# A nanobody against a DUF4359 domain-containing protein: the changes and what they did

Phe120 is the residue to notice on this target, a large aromatic side chain carried on a loop. Around it lie Pro96 and Ile94 on strands and Ile122, Leu125 and Leu126 on a helix, so the surface is mostly greasy. Its few charges come from Glu43, Arg99 and Lys124. The target is the DUF4359 domain-containing protein from Spirulinaceae, and the binder is a nanobody, numbered sequentially along its chain. Every structure and every verdict on binding below was computed; nobody has measured any of them.

Target sequence: MSAPPVASESALGLTALLGGSLLSLGTSAIAPTAAHAYIARSEISLTRQGTETYTAMLRRAEAIARAAAQRSFDSDVLVSSVSITVVGQNSGAIAPVFRLDVNRNNWRRQPDPQQWSTYFPISKLLLGFE

Starting nanobody: QVQLQESGGGLVQAGGSLRLSCAASGTILIIIYMGWYRQAPGKERELVAGIFGDFFPNYADSVKSRFTISRDNAKNTVYLQMNSLKPEDTAVYYCAAHENSPDVPLYWGQGTQVTVSS

This is the structural model for those sequences.
Amino acid sequence: MSAPPVASESALGLTALLGGSLLSLGTSAIAPTAAHAYIARSEISLTRQGTETYTAMLRRAEAIARAAAQRSFDSDVLVSSVSITVVGQNSGAIAPVFRLDVNRNNWRRQPDPQQWSTYFPISKLLLGFE
Amino acid sequence: QVQLQESGGGLVQAGGSLRLSCAASGTILIIIYMGWYRQAPGKERELVAGIFGDFFPNYADSVKSRFTISRDNAKNTVYLQMNSLKPEDTAVYYCAAHENSPDVPLYWGQGTQVTVSS
């Protein structure tokens, strides 16, 4: 299953090698297509607490999504972007309230769900907050 | 400024199937939500199924395993495939749509009758 690194002093360009492998750590003999950056996709559900307003539920949802995005980026360097759908629930009704879509560079620059989320205002009505 | 036109209703025997369609026209704005609601005589209008974009369908519990909502974004058309129909599904079915603006109310179609005979 493994692909050995540079075999013999080969494709690394012959030039000043240290053990053929030259820091070939990453050199020619390796087929680097085995590990690919990817989008981490997830869904988070939360239920209205007590009589909280829709805005209060959104702020709580944003805090949860912020933590989830950060955990995804921190847990795997191959995660290039996250896509988190947050679904609200109230009295049996369910509807998405926002989806956070952000790449790693933008998240590092501004780790703020409000900046990178698409909101679904109709969900206030569908969830019965009126 | 959105007009909605439903089609596909009719009379069907219990256990049968129907497919409703709803086409939206008139607007330039992106319609983020489309859905189906129904109202039986003497009852309140209730959600049957809705879909956000092309990625998040949702259903009333009473129809979850029997109905499927889908959407053709290129045509701004939503479909409701209704299988294993029961007499209690008898109602006027209304299409609804919402633009991506919190100040705009839902747009509603005129409704199409679905009648399921036993």
């Amino acid at each position: 299953m493994s692909a050995p690194p540079v075999a013999s002093e080969s494709a690394l360009g012959l030039t000043a090698l240290l053990g053929g492998s030259l820091l070939s750590l990453g050199t020619s003999a390796i087929a680097p297509t085995a590990a690919h950056a990817y989008i981490a996709r997830s869904e988070i559900s939360l239920t209205r607490q007590g009589t909280e307003t829709y805005t209060a539920m959104l702020r709580r949802a944003e805090a949860i999504a912020r933590a989830a995005a950060q955990r995804s980026f921190d847990s795997d360097v191959l995660v290039s972007s996250v896509s988190i759908t947050v679904v609200g629930q109230n009295s049996g009704a369910i509807a998405p309230v926002f989806r956070l879509d952000v790449n790693r560079n933008n998240w590092r620059r501004q780790p703020d769900p409000q900046q990178w989320s698409t909101y679904f205002p109709i969900s206030k009505l569908l969830l019965g907050f009126e | 400024q959105v007009q909605l036109q439903e089609s596909g209703g009719g009379l069907v025997q219990a256990g049968g199937s129907l497919r409703l369609s709803c086409a939206a026209s008139g607007t330039i704005l992106i319609i983020i939500y489309m859905g189906w609601y129904r109202q039986a005589p003497g009852k309140e209008r209730e959600l049957v199924a809705g879909i956000f974009g092309d990625f998040f369908p949702n259903y009333a519990d009473s129809v979850k395993s029997r109905f499927t909502i889908s959407r053709d974004n290129a045509k701004n058309t939503v479909y409701l495939q209704m299988n294993s129909l029961k007499p209690e599904d008898t109602a006027v079915y209304y299409c609804a749509a919402h633009e991506n603006s919190p100040d705009v109310p839902l747009y509603w179609g005129q409704g199409t009758q679905v009648t399921v005979s036993s």

In the starting model, the nanobody had no reliable placement on the target, so its contacts could not be read. It served as the first parent.

1. The first candidate carried F52M in CDR2 with H98T and P102F in CDR3. With F52M + H98T + P102F applied, binding to the target was presumably reduced, and the parent stayed. Phe52 gave up an aromatic ring for a flexible thioether, His98 became a smaller hydroxyl side chain, and Pro102 became a bulky aromatic. Neither model was placed reliably, so no contact explains the result and no single mutation can be blamed.

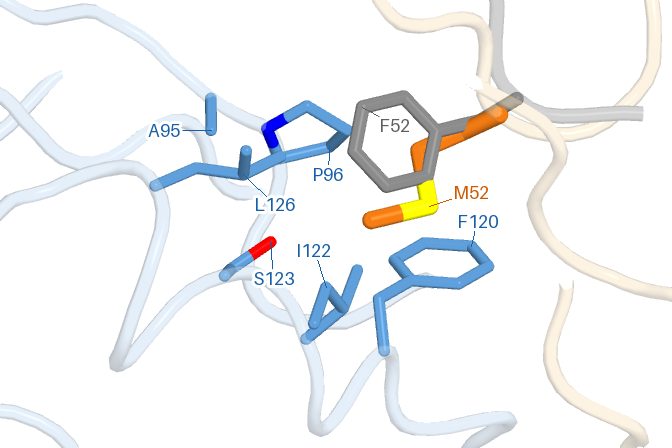
F52M in the binder, with the old side chain in gray, the new one in orange and target residues Ala95, Pro96, Phe120, Ile122, Ser123 and Leu126 in blue. The close-ups each come from a single predicted structure, whose polar contacts are dashed; the text goes by what most predictions agree on, which may be fewer bonds.

2. Next came F52Y and F56V in CDR2, with L106K in CDR3. Relative to the parent, F52Y + F56V + L106K was predicted to make the binder a poorer binder of the target, and it was dropped. Position 52 kept its ring but gained a hydroxyl, position 56 lost its ring, and position 106 exchanged a greasy side chain for a positive charge. Again there was no dependable interface to consult, so the three effects cannot be separated.

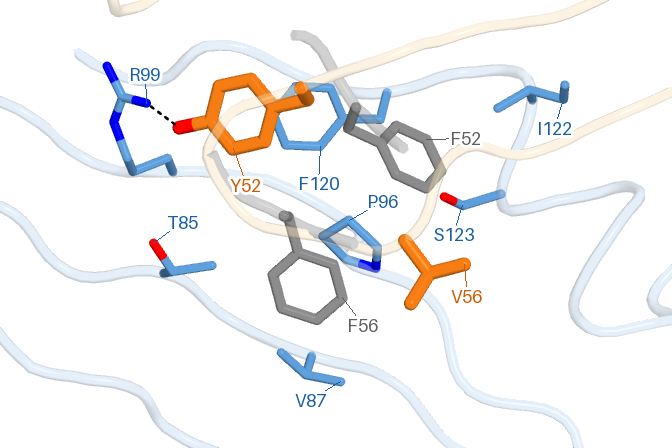
F52Y and F56V in the binder, with target residues Thr85, Val87, Pro96, Arg99, Phe120, Ile122 and Ser123.

3. This candidate combined F56S in CDR2 with N100H and L106S in CDR3. Introducing F56S + N100H + L106S was predicted to lower binding to the target, and the parent was kept. Two large hydrophobic side chains became small and polar, while Asn100 gained an imidazole ring. Losing greasy surface at 56 and 106 may have hurt, but with no trustworthy contacts before or after, that is only a suspicion.

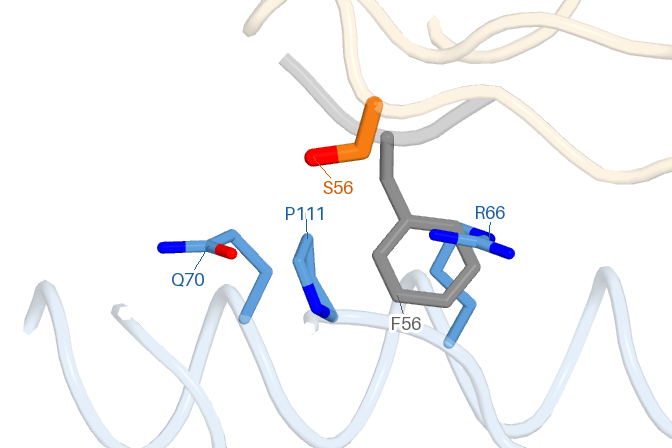
F56S, with the old binder laid onto the new pose and target residues Arg66, Gln70 and Pro111 shown.

4. A single mutation followed, F55M in CDR2. With F55M, the complex with the target was expected to form less readily, so Phe55 was retained. Methionine is still hydrophobic, but it is flexible and has no ring. The likeliest reading is that position 55 needs more than greasiness, although the models gave no reliable contacts to support it.

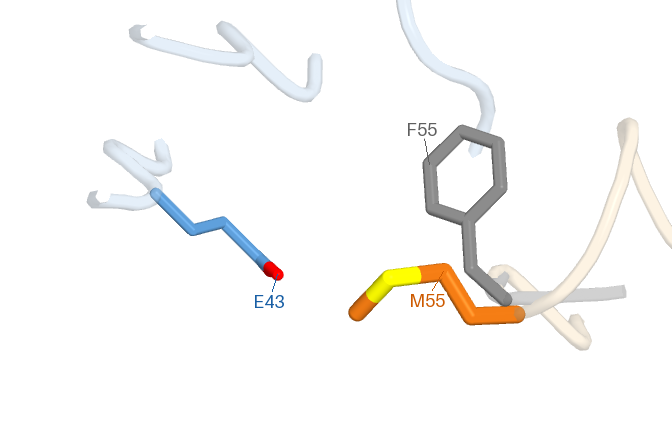
F55M, with the old binder laid onto the new pose and target residue Glu43 shown.

5. The same residue was then changed to an acid. Change: F55D. Predicted effect on the binder's hold on the target: looser, and the parent stood. Aspartate replaced a broad, greasy ring with a short, negatively charged side chain. Such a charge is costly to bury against a hydrophobic surface, which may be the reason, but the interface itself was still unresolved.

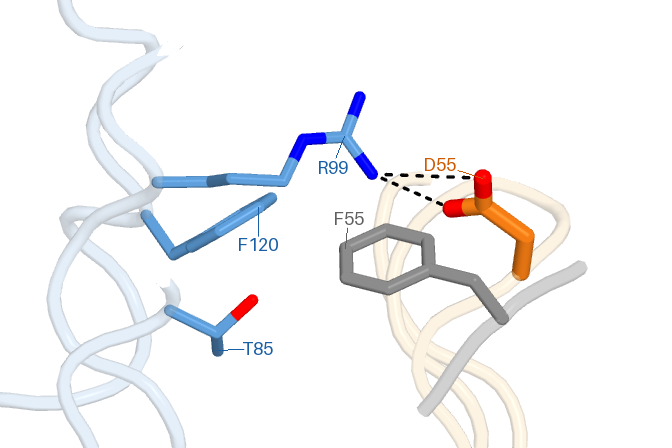
F55D in the binder, with target residues Thr85, Arg99 and Phe120.

6. Position 55 was tried once more, with leucine. With F55L applied, binding to the target was presumably reduced, and Phe55 stayed in the parent. Leucine is hydrophobic but smaller than phenylalanine and not aromatic. Together with the methionine and aspartate candidates, this suggests that the ring itself matters here, an inference drawn from the rankings and not from any visible contact.

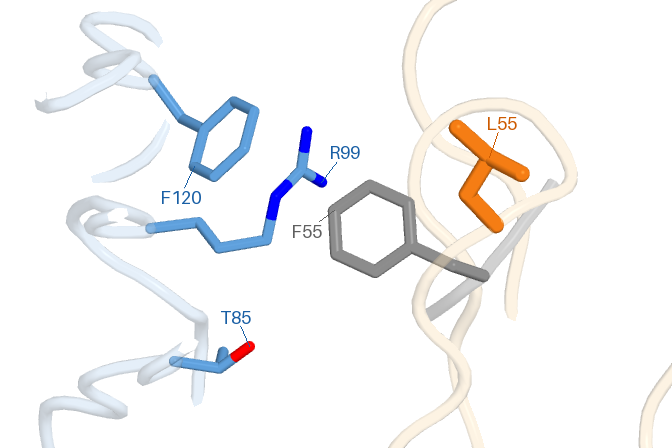
F55L in the binder, with target residues Thr85, Arg99 and Phe120.

7. Three loops changed at once: Y33A in CDR1, F52Y in CDR2 and L106F in CDR3. Relative to the parent, Y33A + F52Y + L106F was predicted to be a poorer binder of the target, and none of it was carried forward. Tyr33 lost its whole ring, Phe52 gained a hydroxyl, and Leu106 became larger and aromatic. Removing the ring at 33 could well be costly, but the mutations came together and the placement remained uncertain.

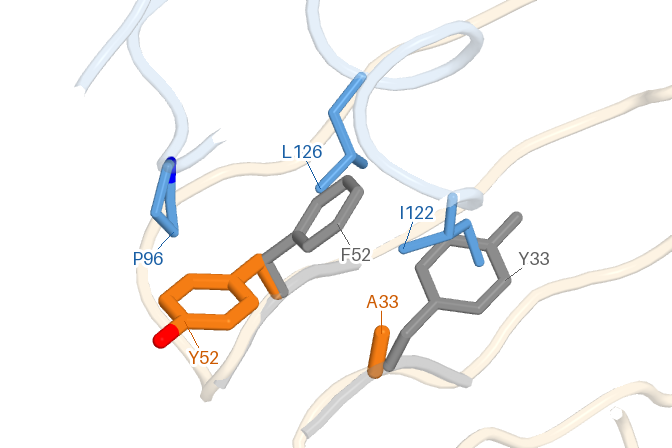
F52Y and Y33A, with the old binder laid onto the new pose and target residues Pro96, Ile122 and Leu126 shown.

8. Here a CDR3 proline became a long, positively charged side chain. Introducing P105R was predicted to raise binding to the target by a large margin, and Arg105 joined the parent. The binder now settled into a dependable modelled position, yet Arg105 itself made only a slight contact with Ile122. The contacts therefore don't account for the size of the gain; losing the rigid proline may have mattered as much as adding the charge.

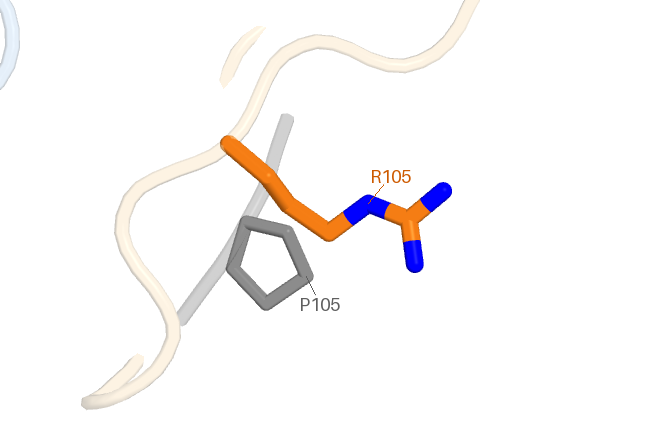
P105R in the binder, with no target residue close enough to be drawn.

9. The next candidate kept the charge and changed its carrier. With R105K, the complex was expected to form about as readily as before, so the parent kept Arg105. Lys105 grazed Ile122 and Leu125 where arginine had lightly touched Ile122 alone, and the binder's Asn58 newly rested against Ile94. Both side chains are long and positively charged, which probably explains why they were interchangeable.

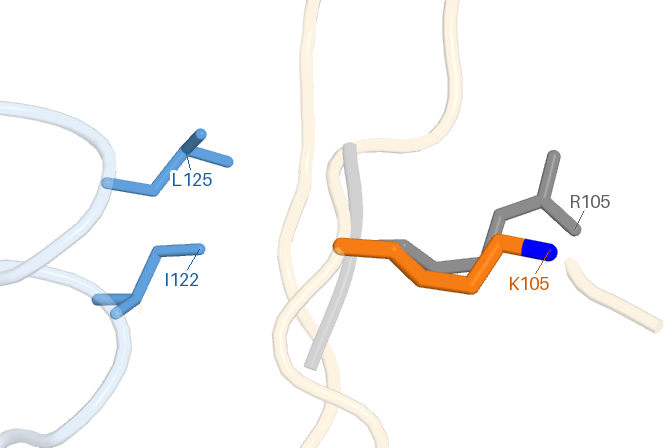
R105K in the binder, with target residues Ile122 and Leu125.

10. Attention returned to CDR2. Change: F56W. Predicted effect on the binder's hold on the target: tighter, and Trp56 entered the parent. Phe56 had lain against Val87, Ala95 and Pro96. Tryptophan kept all three, added Ile94, and formed a hydrogen bond to Glu43. A larger aromatic that can also hydrogen-bond plausibly suits this greasy patch with an acid at its edge.

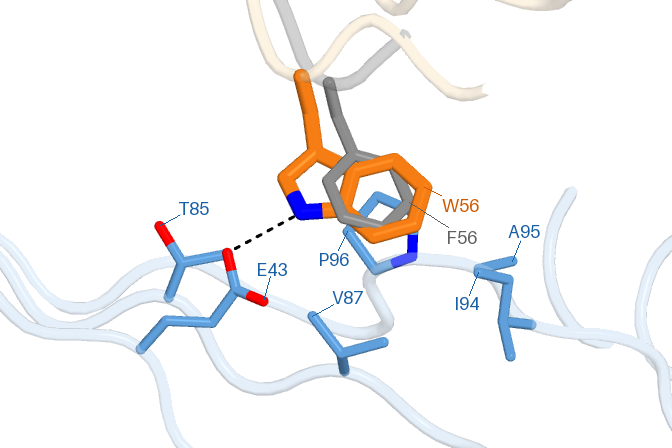
F56W in the binder, with target residues Glu43, Thr85, Val87, Ile94, Ala95 and Pro96.

11. In CDR1, a branched hydrophobic residue gave way to a smaller, polar one. With I32T applied, binding to the target was presumably enhanced, and Thr32 was carried forward. Ile32 had only brushed Phe120, and Thr32 held no lasting contact at all. The gain thus has no explanation in the contacts; perhaps a polar side chain is simply more comfortable where little is buried.

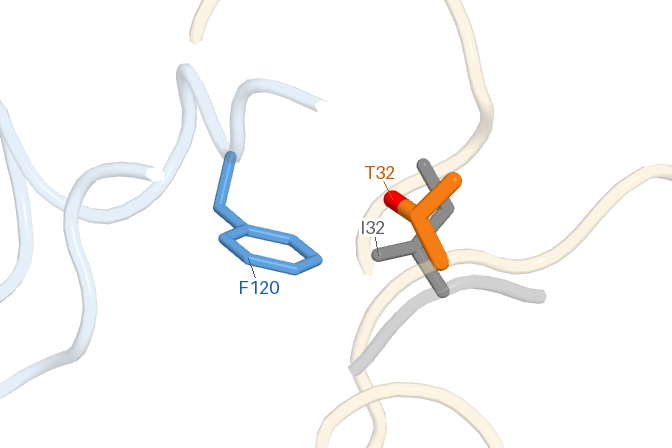
I32T in the binder, with target residue Phe120.

12. The neighboring CDR1 residue was tested alone. Relative to the parent, Y33R was predicted to make a far poorer binder of the target, and Tyr33 stayed. Tyr33 had lain against Ile122 and Leu126. With arginine there, the model lost its dependable placement altogether. A positive charge is probably a bad match for these two aliphatic side chains.

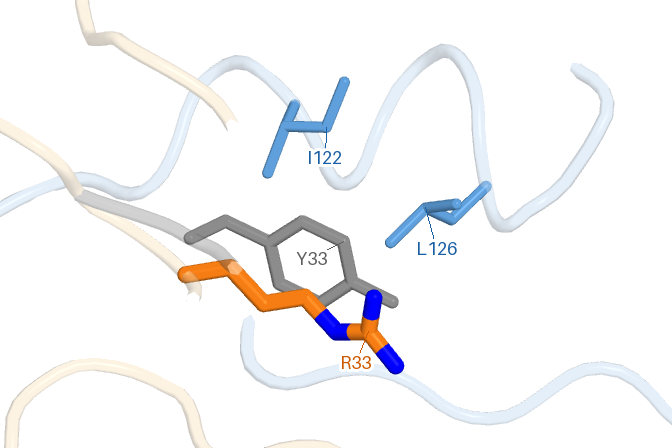
Y33R in the binder, with target residues Ile122 and Leu126.

13. A small CDR3 side chain was then made large and aromatic. Introducing V104Y was predicted to lower binding to the target severely, so Val104 was retained. Valine had nestled against Pro121 and Ile122; tyrosine kept Pro121 but swapped Ile122 for Lys124. Elsewhere, Phe55 let go of Thr85 and Pro96, and Leu106 let go of Leu125. The added bulk probably disturbed the fit of its neighbors.

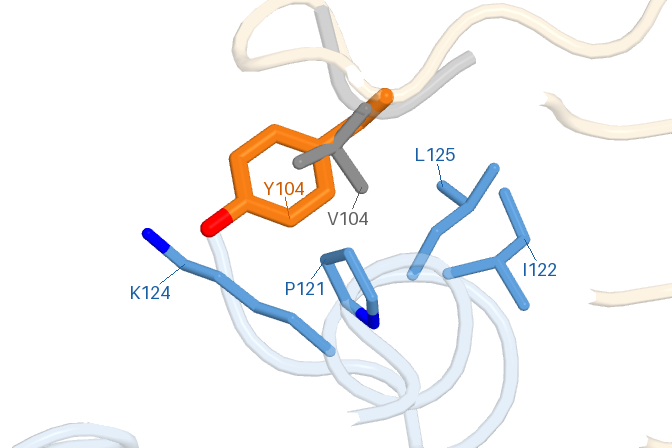
V104Y in the binder, with target residues Pro121, Ile122, Lys124 and Leu125.

14. This candidate joined F52Y in CDR2 to S101T and R105M in CDR3. With F52Y + S101T + R105M, the complex was expected to form far less readily, and the parent was unchanged. Phe52 had been covering Pro96, Phe120, Ile122 and Leu126, Ser101 had no steady contact, and Arg105 had lightly touched Ile122 and Leu125. All of this was lost with the placement. The extra hydroxyl at 52 and the missing charge at 105 are both suspects, and neither can be singled out.

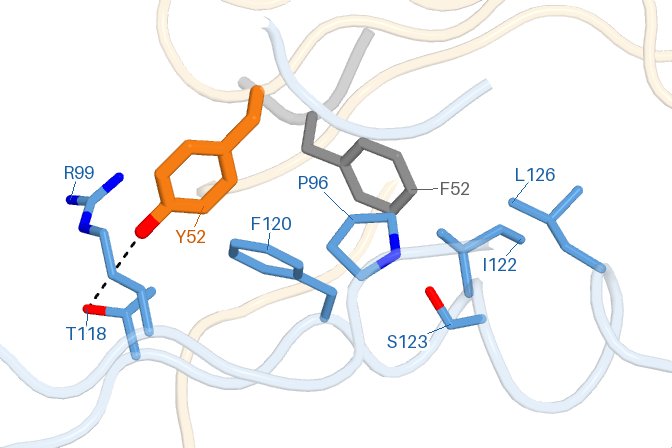
F52Y in the binder, with target residues Pro96, Arg99, Thr118, Phe120, Ile122, Ser123 and Leu126.

15. Trp56 was next cut down to a small polar residue. Change: W56S. Predicted effect on the binder's hold on the target: much looser, and Trp56 stayed. It had hydrogen-bonded to Glu43 and covered Val87, Ile94, Ala95 and Pro96; with serine, no reliable placement survived. Serine is too small to cover that patch, which is the likely reason.

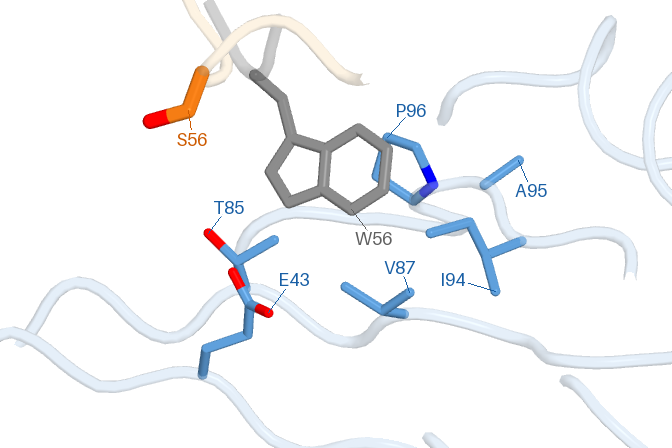
W56S, with the variant laid onto the earlier design's pose and target residues Glu43, Thr85, Val87, Ile94, Ala95 and Pro96 shown.

16. Three mutations arrived together: G53L in CDR2, with S101N and V104I in CDR3. With G53L + S101N + V104I applied, binding to the target was presumably enhanced, and all three entered the parent. Gly53 had touched nothing steadily, whereas Leu53 lay against Phe120, as Thr32 now did too. Ile104 kept valine's contacts with Pro121 and Ile122, and position 101 stayed without a steady one. Some contacts were given up: Phe52 with Ile122, Phe55 with Pro96, and Leu106 with Leu125. Greater cover over Phe120 may have outweighed them, though the credit cannot be divided.

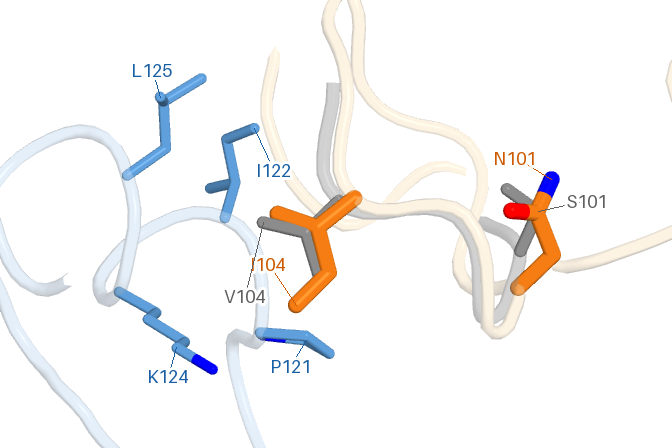
V104I and S101N in the binder, with target residues Pro121, Ile122, Lys124 and Leu125.

17. Finally, Phe52 was changed by itself. Relative to the parent, F52V was predicted to make a far poorer binder of the target, and Phe52 was kept. Phenylalanine had covered Pro96, Phe120 and Leu126; valine still reached the first two but not Leu126. Thr32 also lost Phe120, and Phe55 lost Thr85. Valine is probably too small to fill this space.

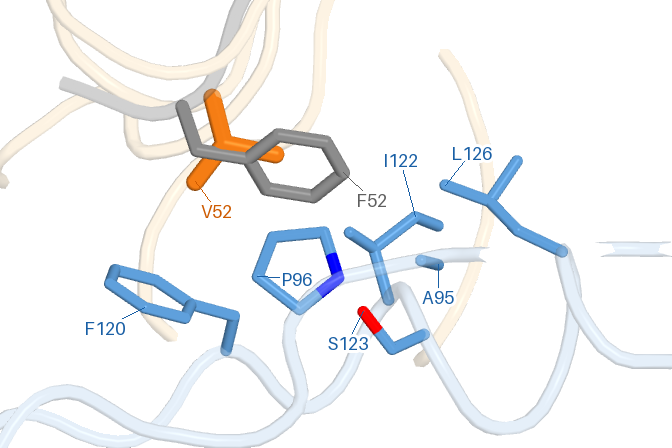
F52V in the binder, with target residues Ala95, Pro96, Phe120, Ile122, Ser123 and Leu126.

The best design overall was therefore the parent left by the sixteenth candidate, carrying I32T, G53L, F56W, S101N, V104I and P105R. It was predicted to bind far better than the starting nanobody, with a confidently modelled interface.

Final nanobody: QVQLQESGGGLVQAGGSLRLSCAASGTILIITYMGWYRQAPGKERELVAGIFLDFWPNYADSVKSRFTISRDNAKNTVYLQMNSLKPEDTAVYYCAAHENNPDIRLYWGQGTQVTVSS

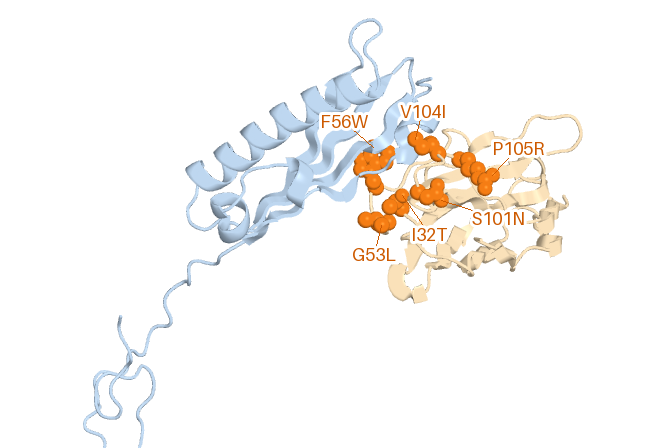
The whole final complex, with the target in pale blue, the binder in pale orange and the side chains that differ from the start as orange spheres.

What this target wants, according to the predictions, is a greasy, largely aromatic surface built around Phe120. In CDR2, phenylalanine is favored at 52, where valine alone did badly and methionine or tyrosine failed only in company with other mutations. Phenylalanine is also favored at 55, over methionine, leucine and aspartate; in the final model it covers Thr85, Arg99 and Phe120. Position 56 favors tryptophan, which spans the strand patch and reaches Glu43, and a small polar residue there should be avoided. Leucine at 53 adds cover on Phe120, though it was never tested alone.

In CDR1, the predictions favor tyrosine at 33, against Ile122 and Leu126, and speak against arginine. Threonine at 32 is preferred to isoleucine, for reasons the contacts leave open. In CDR3, position 104 favors a compact, branched hydrophobic residue against Pro121 and Ile122, and tyrosine is to be avoided. Position 105 favors a long, positively charged side chain, arginine or lysine, over proline, even though it touches little. His98, Asn100 and Leu106 also contact the helix end at Pro121 and Ile122, but their replacements were tried only in combinations, so keeping them is the cautious choice and not a proven need.